Substitutions in a minibinder against the transcriptional regulator YbaQ

The target is the HTH-type transcriptional regulator YbaQ from Sulfurospirillum diekertiae, possibly one domain of it: MKMMHREPTHPGVFLEEDYFKPLGLTHEEAAKLLGIDISMLEALLQKELRVSQELAMRLERVFKTEWEFWVNAQRAYDVWRQNQINTNTKV

The starting design is a 94-residue minibinder: SLTREEILARIRILYFLRELESIFYQLFGNLSEEEVREIVRNVFLKIKEEFGISREEIERYIEEFIRHYEEYGFPSDEELNEMADEIVRYIFSR

Modelled complex:
Amino acid sequence: MKMMHREPTHPGVFLEEDYFKPLGLTHEEAAKLLGIDISMLEALLQKELRVSQELAMRLERVFKTEWEFWVNAQRAYDVWRQNQINTNTKV
Amino acid sequence: SLTREEILARIRILYFLRELESIFYQLFGNLSEEEVREIVRNVFLKIKEEFGISREEIERYIEEFIRHYEEYGFPSDEELNEMADEIVRYIFSR
Repeated sequence: MKMMHREPTHPGVFLEEDYFKPLGLTHEEAAKLLGIDISMLEALLQKELRVSQELAMRLERVFKTEWEFWVNAQRAYDVWRQNQINTNTKV
Repeated sequence: SLTREEILARIRILYFLRELESIFYQLFGNLSEEEVREIVRNVFLKIKEEFGISREEIERYIEEFIRHYEEYGFPSDEELNEMADEIVRYIFSR
């Protein structure tokens, strides 16, 4: 059985690479569509903001991808990050 | 460049492949070979249903994924994008 070792793709990276760039959306346009501050959007894209359920529901409304997807992607990142912390703190 | 319809299909295919990634990370990689095969199959069958892909063709994608997984582990982000691009090309060329 093979273990997952690489950093899972953060939902902010999905958003930039799979949605914004192919659809031709600037960060300003995307923030306006989502109804959030551009600084909040940029923090998400830099992996500095967790996707809350509220943000996930805004993403679903705008981009039609189910809100559970965004929460689950964030959880996968959180699980990986916690595993990295646990591994680094062990003797 | 991709049409709008191709972009939307690509987003949806990556949605399913990212769900696969999320499942594997949440389970901490403690899956038997049979469990991996079942999970992969179940996700690809959703792609088949949504895009009307033949059973023969989706089985080919499943086996390619599993062969890659067994040899190299879970696909990298670049490899998932390549898989999505391949499936989009198939859907829109048939």

The binder lays its first helix across a largely helical surface of the target. The early turns meet target D18, Y19, P22 and L23, the middle crosses F14, E66 and F69, and the far end reaches R75, A76 and V79. The target's N-terminal loop, including M4, R6, P8 and T9, meets both this helix and the binder's residues around P75. All structures and changes in binding described here are computed, and none is measured.

The first candidate makes G29->V at a binder loop glycine with no steady target contact. It is predicted to be harmless, but no better. Valine makes no lasting contact either, and the starting design stays.

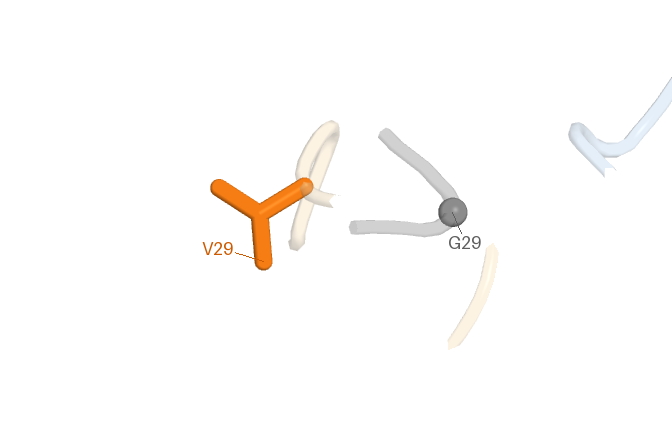
G29->V, with the old binder laid onto the new pose and no target residue near enough to draw; close-ups show old side chains in gray, new ones in orange and target residues in blue. Throughout, dashed lines are the polar contacts of just the one model drawn; only those that persist from model to model count as bonds in the text.

The next candidate pairs I11->N with N30->I. Binder I11 packs against target D18 and Y19, while N30 sits in a loop without steady contact. The pair is predicted to bind far worse, and no reliable binding position emerges. A polar amide probably replaces the hydrophobic packing of I11 poorly, although N30->I may share the blame.

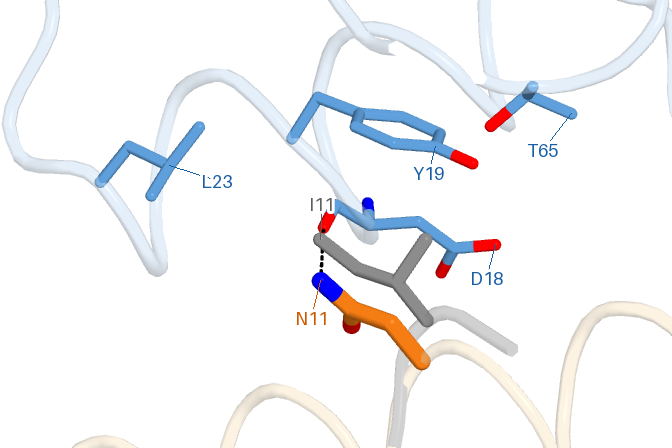
I11->N, with target D18, Y19, L23 and T65.

L31->I alters a binder loop residue that only grazes target M1. The candidate is about level with the starting design by the score and is not kept. Isoleucine loses that faint contact, which seems to matter little.

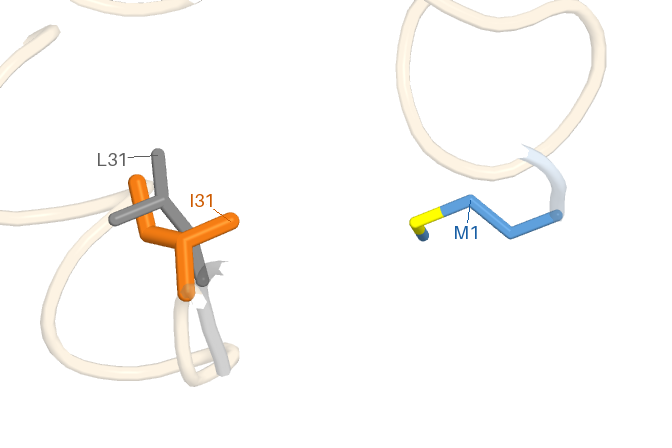
L31->I, with target M1.

L2->M, Q26->E and I39->L come together. Of these binder residues, only Q26, late in the first helix, has a steady target contact, lying against R75. The candidate outperforms the starting design in silico and becomes the best design so far, with all three substitutions carried forward. E26 keeps the packing and adds a salt bridge to target R75, while M2 and L39 make no steady contact. The charge pair is a plausible cause, but it is not tested alone.

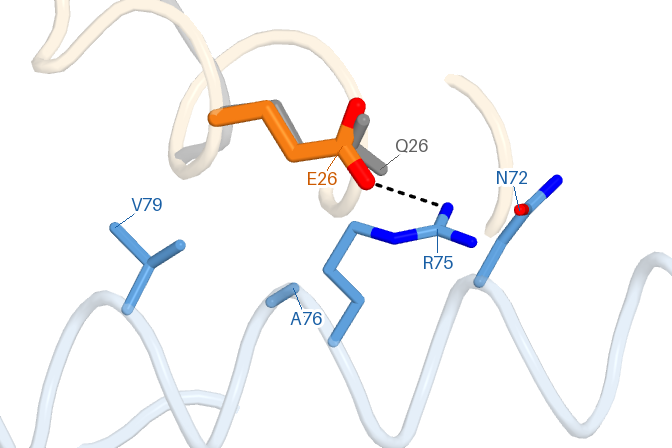
Q26->E, with target N72, R75, A76 and V79.

S22->A removes the hydroxyl from a first-helix serine that lightly touches target N72, A73 and A76. It is computed to be unfavorable. Alanine still brushes N72 and A76, and so small a difference in contacts does not explain the result.

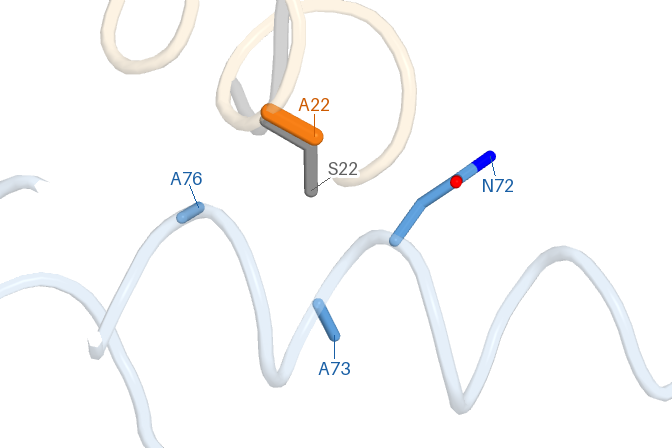
S22->A, with target N72, A73 and A76.

R18->Q, E19->M and E21->K change the middle of the first helix. Binder R18 rests on target F14 and F69 and forms a salt bridge with D18, binder E19 lies against F69, and binder E21 pairs with target R6. This candidate is far inferior by the score, and the model cannot place it with confidence. It removes the charges behind those salt bridges and puts a lysine where it could repel target R6. Any of the substitutions could contribute.

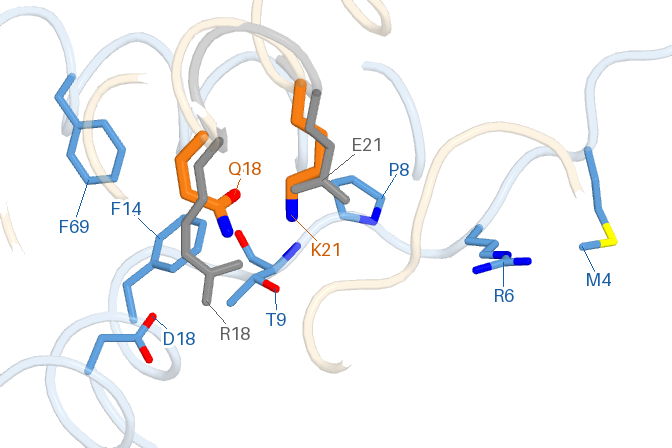
R18->Q and E21->K, with target M4, R6, P8, T9, F14, D18 and F69.

R4->A shortens a residue at the start of the first helix that just reaches target L23. The candidate underperforms the best design so far in silico. Alanine has no steady target contact. The lost touch seems too faint to explain this, so the arginine may matter through its charge or within the binder.

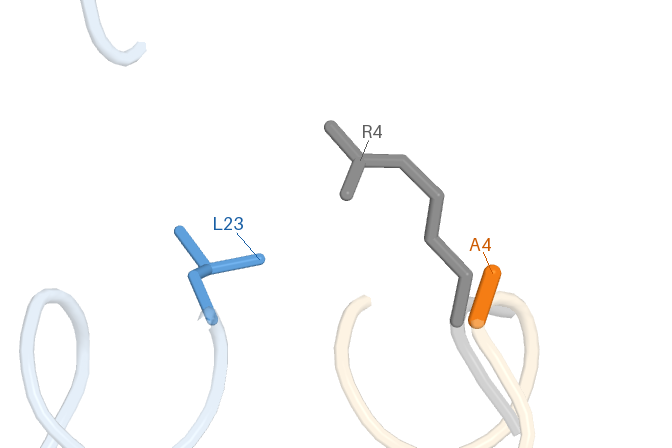
R4->A, with target L23.

P75->V replaces a binder loop proline whose backbone hydrogen-bonds to target R6. It is predicted to be very harmful. The hydrogen bond survives, and binder F74 even gains packing on R6, so the contacts offer no explanation. Proline restricts the backbone and may help hold this loop in shape.

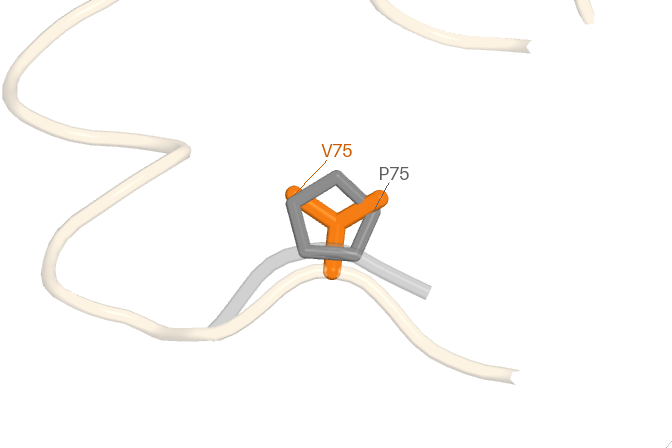
P75->V, with no target residue near enough to draw.

Another candidate combines R12->Y, E21->D and Y69->E. Binder R12 and E21 form salt bridges with target E66 and R6, respectively, and Y69, in the third helix, skims target K2. It is predicted to bind much worse, with no dependable pose. Tyrosine cannot supply the charge of R12, and aspartate has less reach than glutamate, but the three effects cannot be separated.

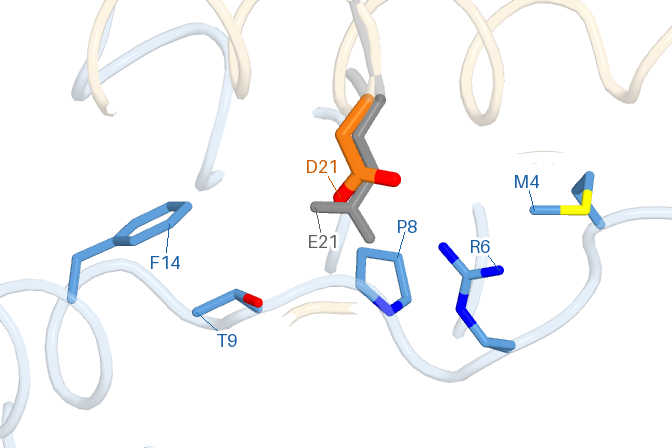
E21->D, with target M4, R6, P8, T9 and F14.

R12->K, L14->F and S22->N all lie in the first helix. Binder R12 pairs with target E66, L14 grazes D18, and S22 sits lightly against N72, A73 and A76. The combination is computed to be strongly unfavorable. F14 now packs on target D18 and N22 on N72 and A73, while binder I11 gains target L23 and D77 gains a salt bridge to R6. However, K12 has no steady contact, and binder Y15 also loses its packing on E66. The added contacts may not make up for the weakened hold on that glutamate.

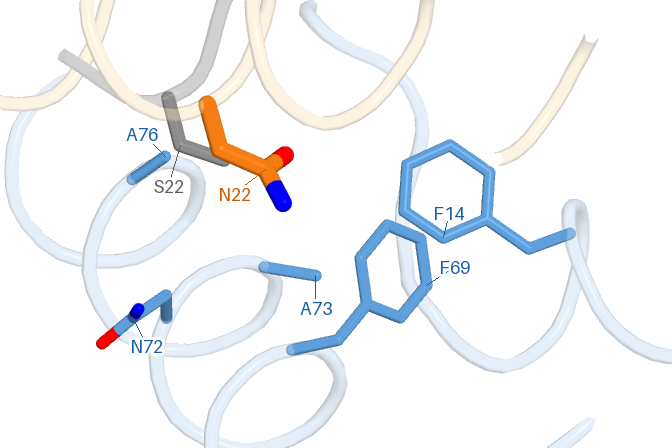
S22->N, with target F14, F69, N72, A73 and A76.

Y25->E replaces a first-helix tyrosine that packs on target M4, P8, A76 and W80 and hydrogen-bonds to the backbone of R6. The candidate is inferior by the score. Glutamate still meets P8, A76 and W80, and it packs on and hydrogen-bonds to target H5. A charged side chain probably suits this largely nonpolar patch less well than an aromatic ring.

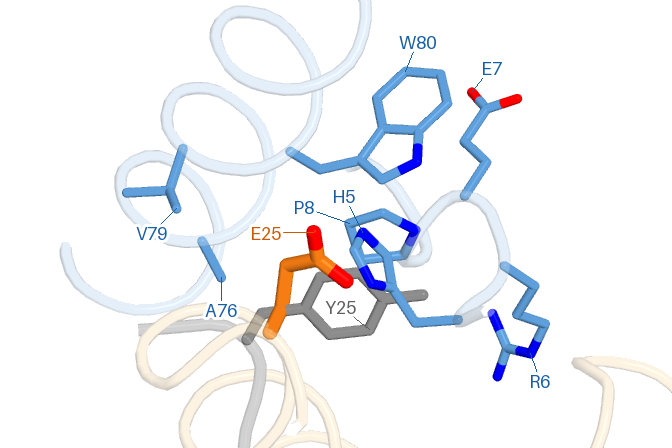
Y25->E, with target H5, R6, E7, P8, A76, V79 and W80.

R12->K and L14->F return without the substitution at 22, again replacing the partner of target E66 and the leucine beside target D18. The pair underperforms by a wide margin in silico, so the loss does not require S22->N. Once more, binder F14 packs on D18 and K12 makes no steady contact. Lysine may lack the reach and hydrogen-bonding geometry of arginine here, or the bulky phenylalanine may fit poorly beside an aspartate.

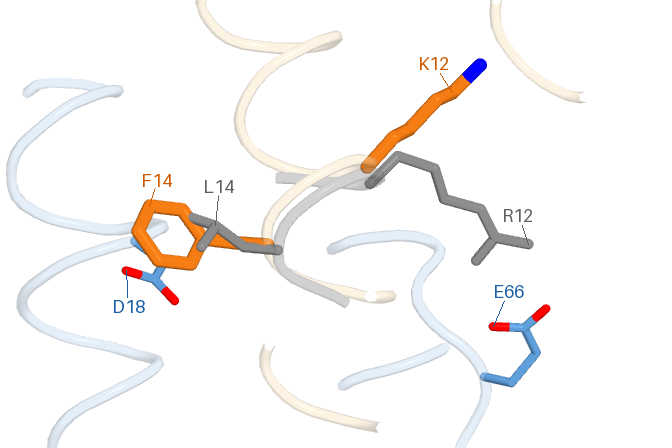
L14->F and R12->K, with target D18 and E66.

E21->D shortens the binder's partner for target R6, while D77->E lengthens a fourth-helix residue that hydrogen-bonds to target T9. Together they are predicted to be very harmful. Both interactions persist, and binder R10 gains a salt bridge to target D18, so the contacts do not account for the drop. Side-chain length may matter near the target's N-terminal loop, and aspartate is also less comfortable in a helix than glutamate.

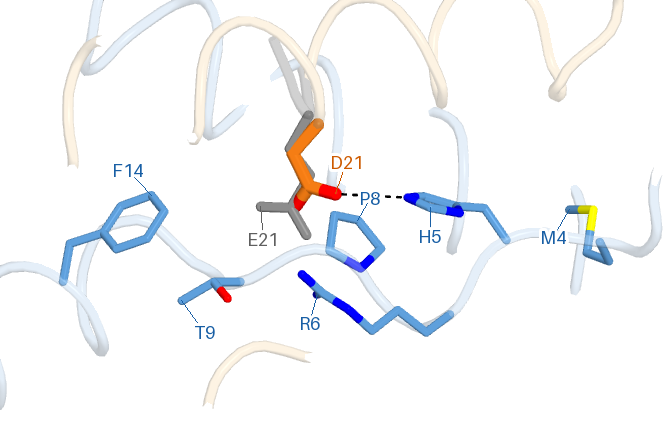
E21->D, with target M4, H5, R6, P8, T9 and F14.

Y15->K changes a first-helix tyrosine lying against target T65, E66 and F69. It is predicted to bind better and is carried forward into the best design so far. Lysine keeps the packing on T65 and F69 and forms a salt bridge with E66, while binder Y25 gains contact with target M3. The likely advantage is that lysine's hydrocarbon stem does some of the ring's work while its positive tip complements the glutamate.

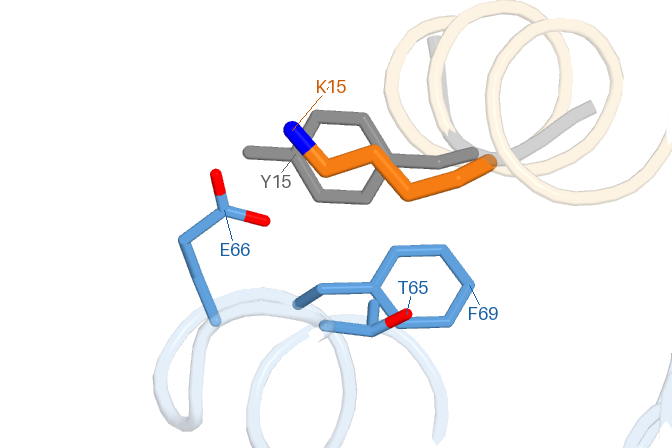
Y15->K, with target T65, E66 and F69.

P75->I and S76->A alter the binder loop beside target R6, to which P75 makes a backbone hydrogen bond and which S76 only brushes. The candidate is computed to be unfavorable. Both contacts remain, and binder F74 again gains packing on R6. As with valine, the cost may lie in losing proline's rigidity, although S76->A could also play a part.

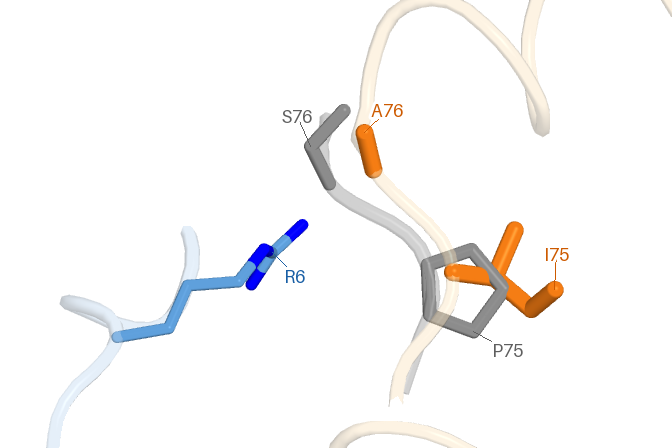
P75->I and S76->A, with target R6.

I11->V, N30->H and Y72->I are tried together. Binder I11 rests on target Y19, N30 has no steady contact, and Y72, in the third helix, grazes target M1. The candidate is predicted to bind worse. V11 packs on D18 and Y19, H30 and I72 have no lasting contacts, and binder R18 gains target T9. Meanwhile binder F24 loses its packing on target M3, Y25 its hydrogen bond to the M3 backbone, and F28 its packing on M4. A looser hold on the target's N-terminus may be responsible, but no single substitution can be blamed.

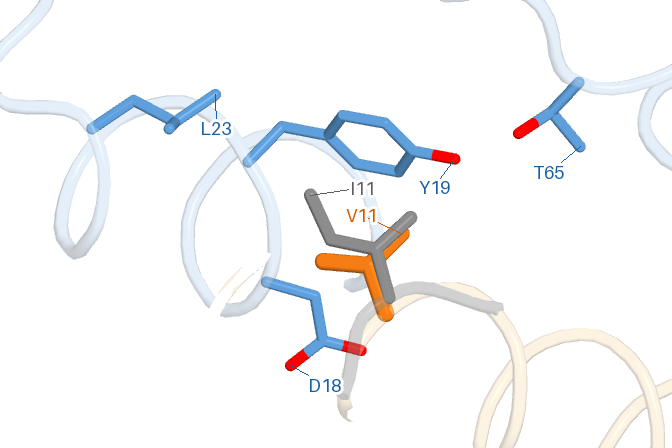
I11->V, with target D18, Y19, L23 and T65.

Y25->F and E26->T change neighbors late in the first helix. Binder Y25 hydrogen-bonds to the backbone of target M3 and R6 and packs on M3, M4, P8, A76 and W80, while E26 holds the salt bridge to R75. The pair is superior by the score, and both substitutions enter the best design so far. F25 packs on R6 and P8, and T26 only skims N72, R75, A76 and V79. Binder I11 gains target L23 and Y69 gains M1, while E21 loses packing on P8, S22 on N72 and F74 on M3. With so much given up, the contacts do not readily explain the gain, but neither the tyrosine hydroxyl nor the R75 salt bridge appears essential.

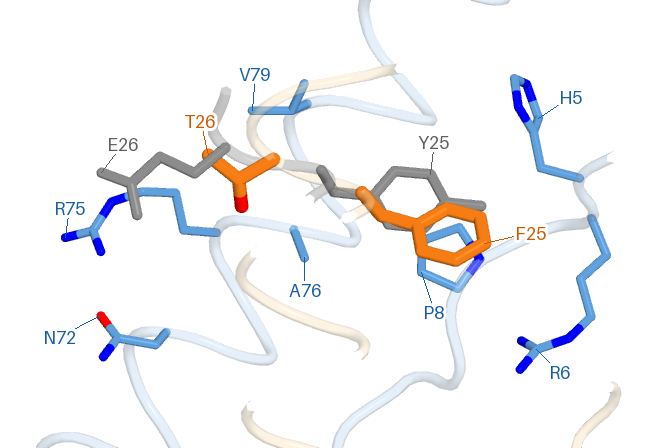
Y25->F and E26->T, with target H5, R6, P8, N72, R75, A76 and V79.

S22->A is tried on this new background, where the serine still lightly touches target N72, A73 and A76. This time it is predicted to be harmless, without improving on the best design so far, and is not kept. Alanine makes the same light contacts, and binder E21 regains packing on target P8. The contrast with its earlier result suggests that the serine's value depends on its neighbors.

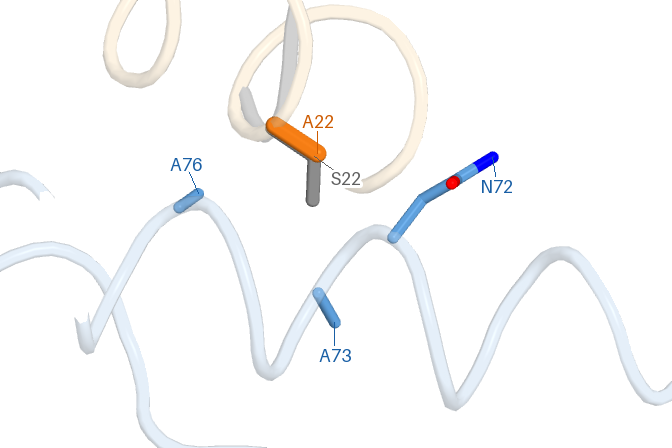
S22->A, with target N72, A73 and A76.

The overall best design differs from the start by L2->M, Y15->K, Y25->F, Q26->T and I39->L. It is predicted to bind far better than the starting design, and its modelled interface is confident.

Its sequence is: SMTREEILARIRILKFLRELESIFFTLFGNLSEEEVRELVRNVFLKIKEEFGISREEIERYIEEFIRHYEEYGFPSDEELNEMADEIVRYIFSR

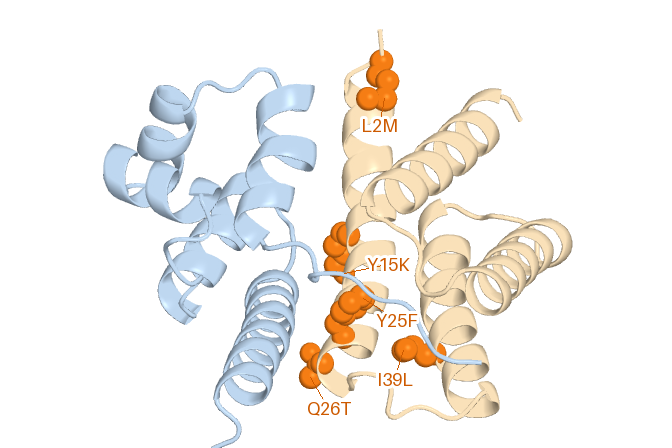
The whole final complex, with the target in pale blue, the binder in pale orange and the side chains that differ from the start as orange spheres.

The predictions favor a binder helix that combines hydrophobic packing with well-placed charges. At one end, binder I7 and I11 cover target Y19, P22 and L23. In the middle, binder R12 and K15 pair with target E66, and binder R18 pairs with target D18 while resting on F14 and F69. Of these, lysine at 15 is the one preference shown by a lone substitution. Toward the target's N-terminal loop, the predictions favor glutamate at binder 21 for target R6 and T9, an uncharged aromatic ring at 25 against R6 and P8, and proline at 75. Binder position 26 need not be acidic, at least alongside F25.

The clearest substitutions to avoid, each predicted to be harmful alone, are valine at binder 75, glutamate at 25 and alanine at 4, while alanine at 22 offers no gain. Replacing I11, R12, R18 or E21 is also disfavored, though that evidence comes only from combined substitutions. Extra contacts, even salt bridges, do not by themselves mean better predicted binding to this target.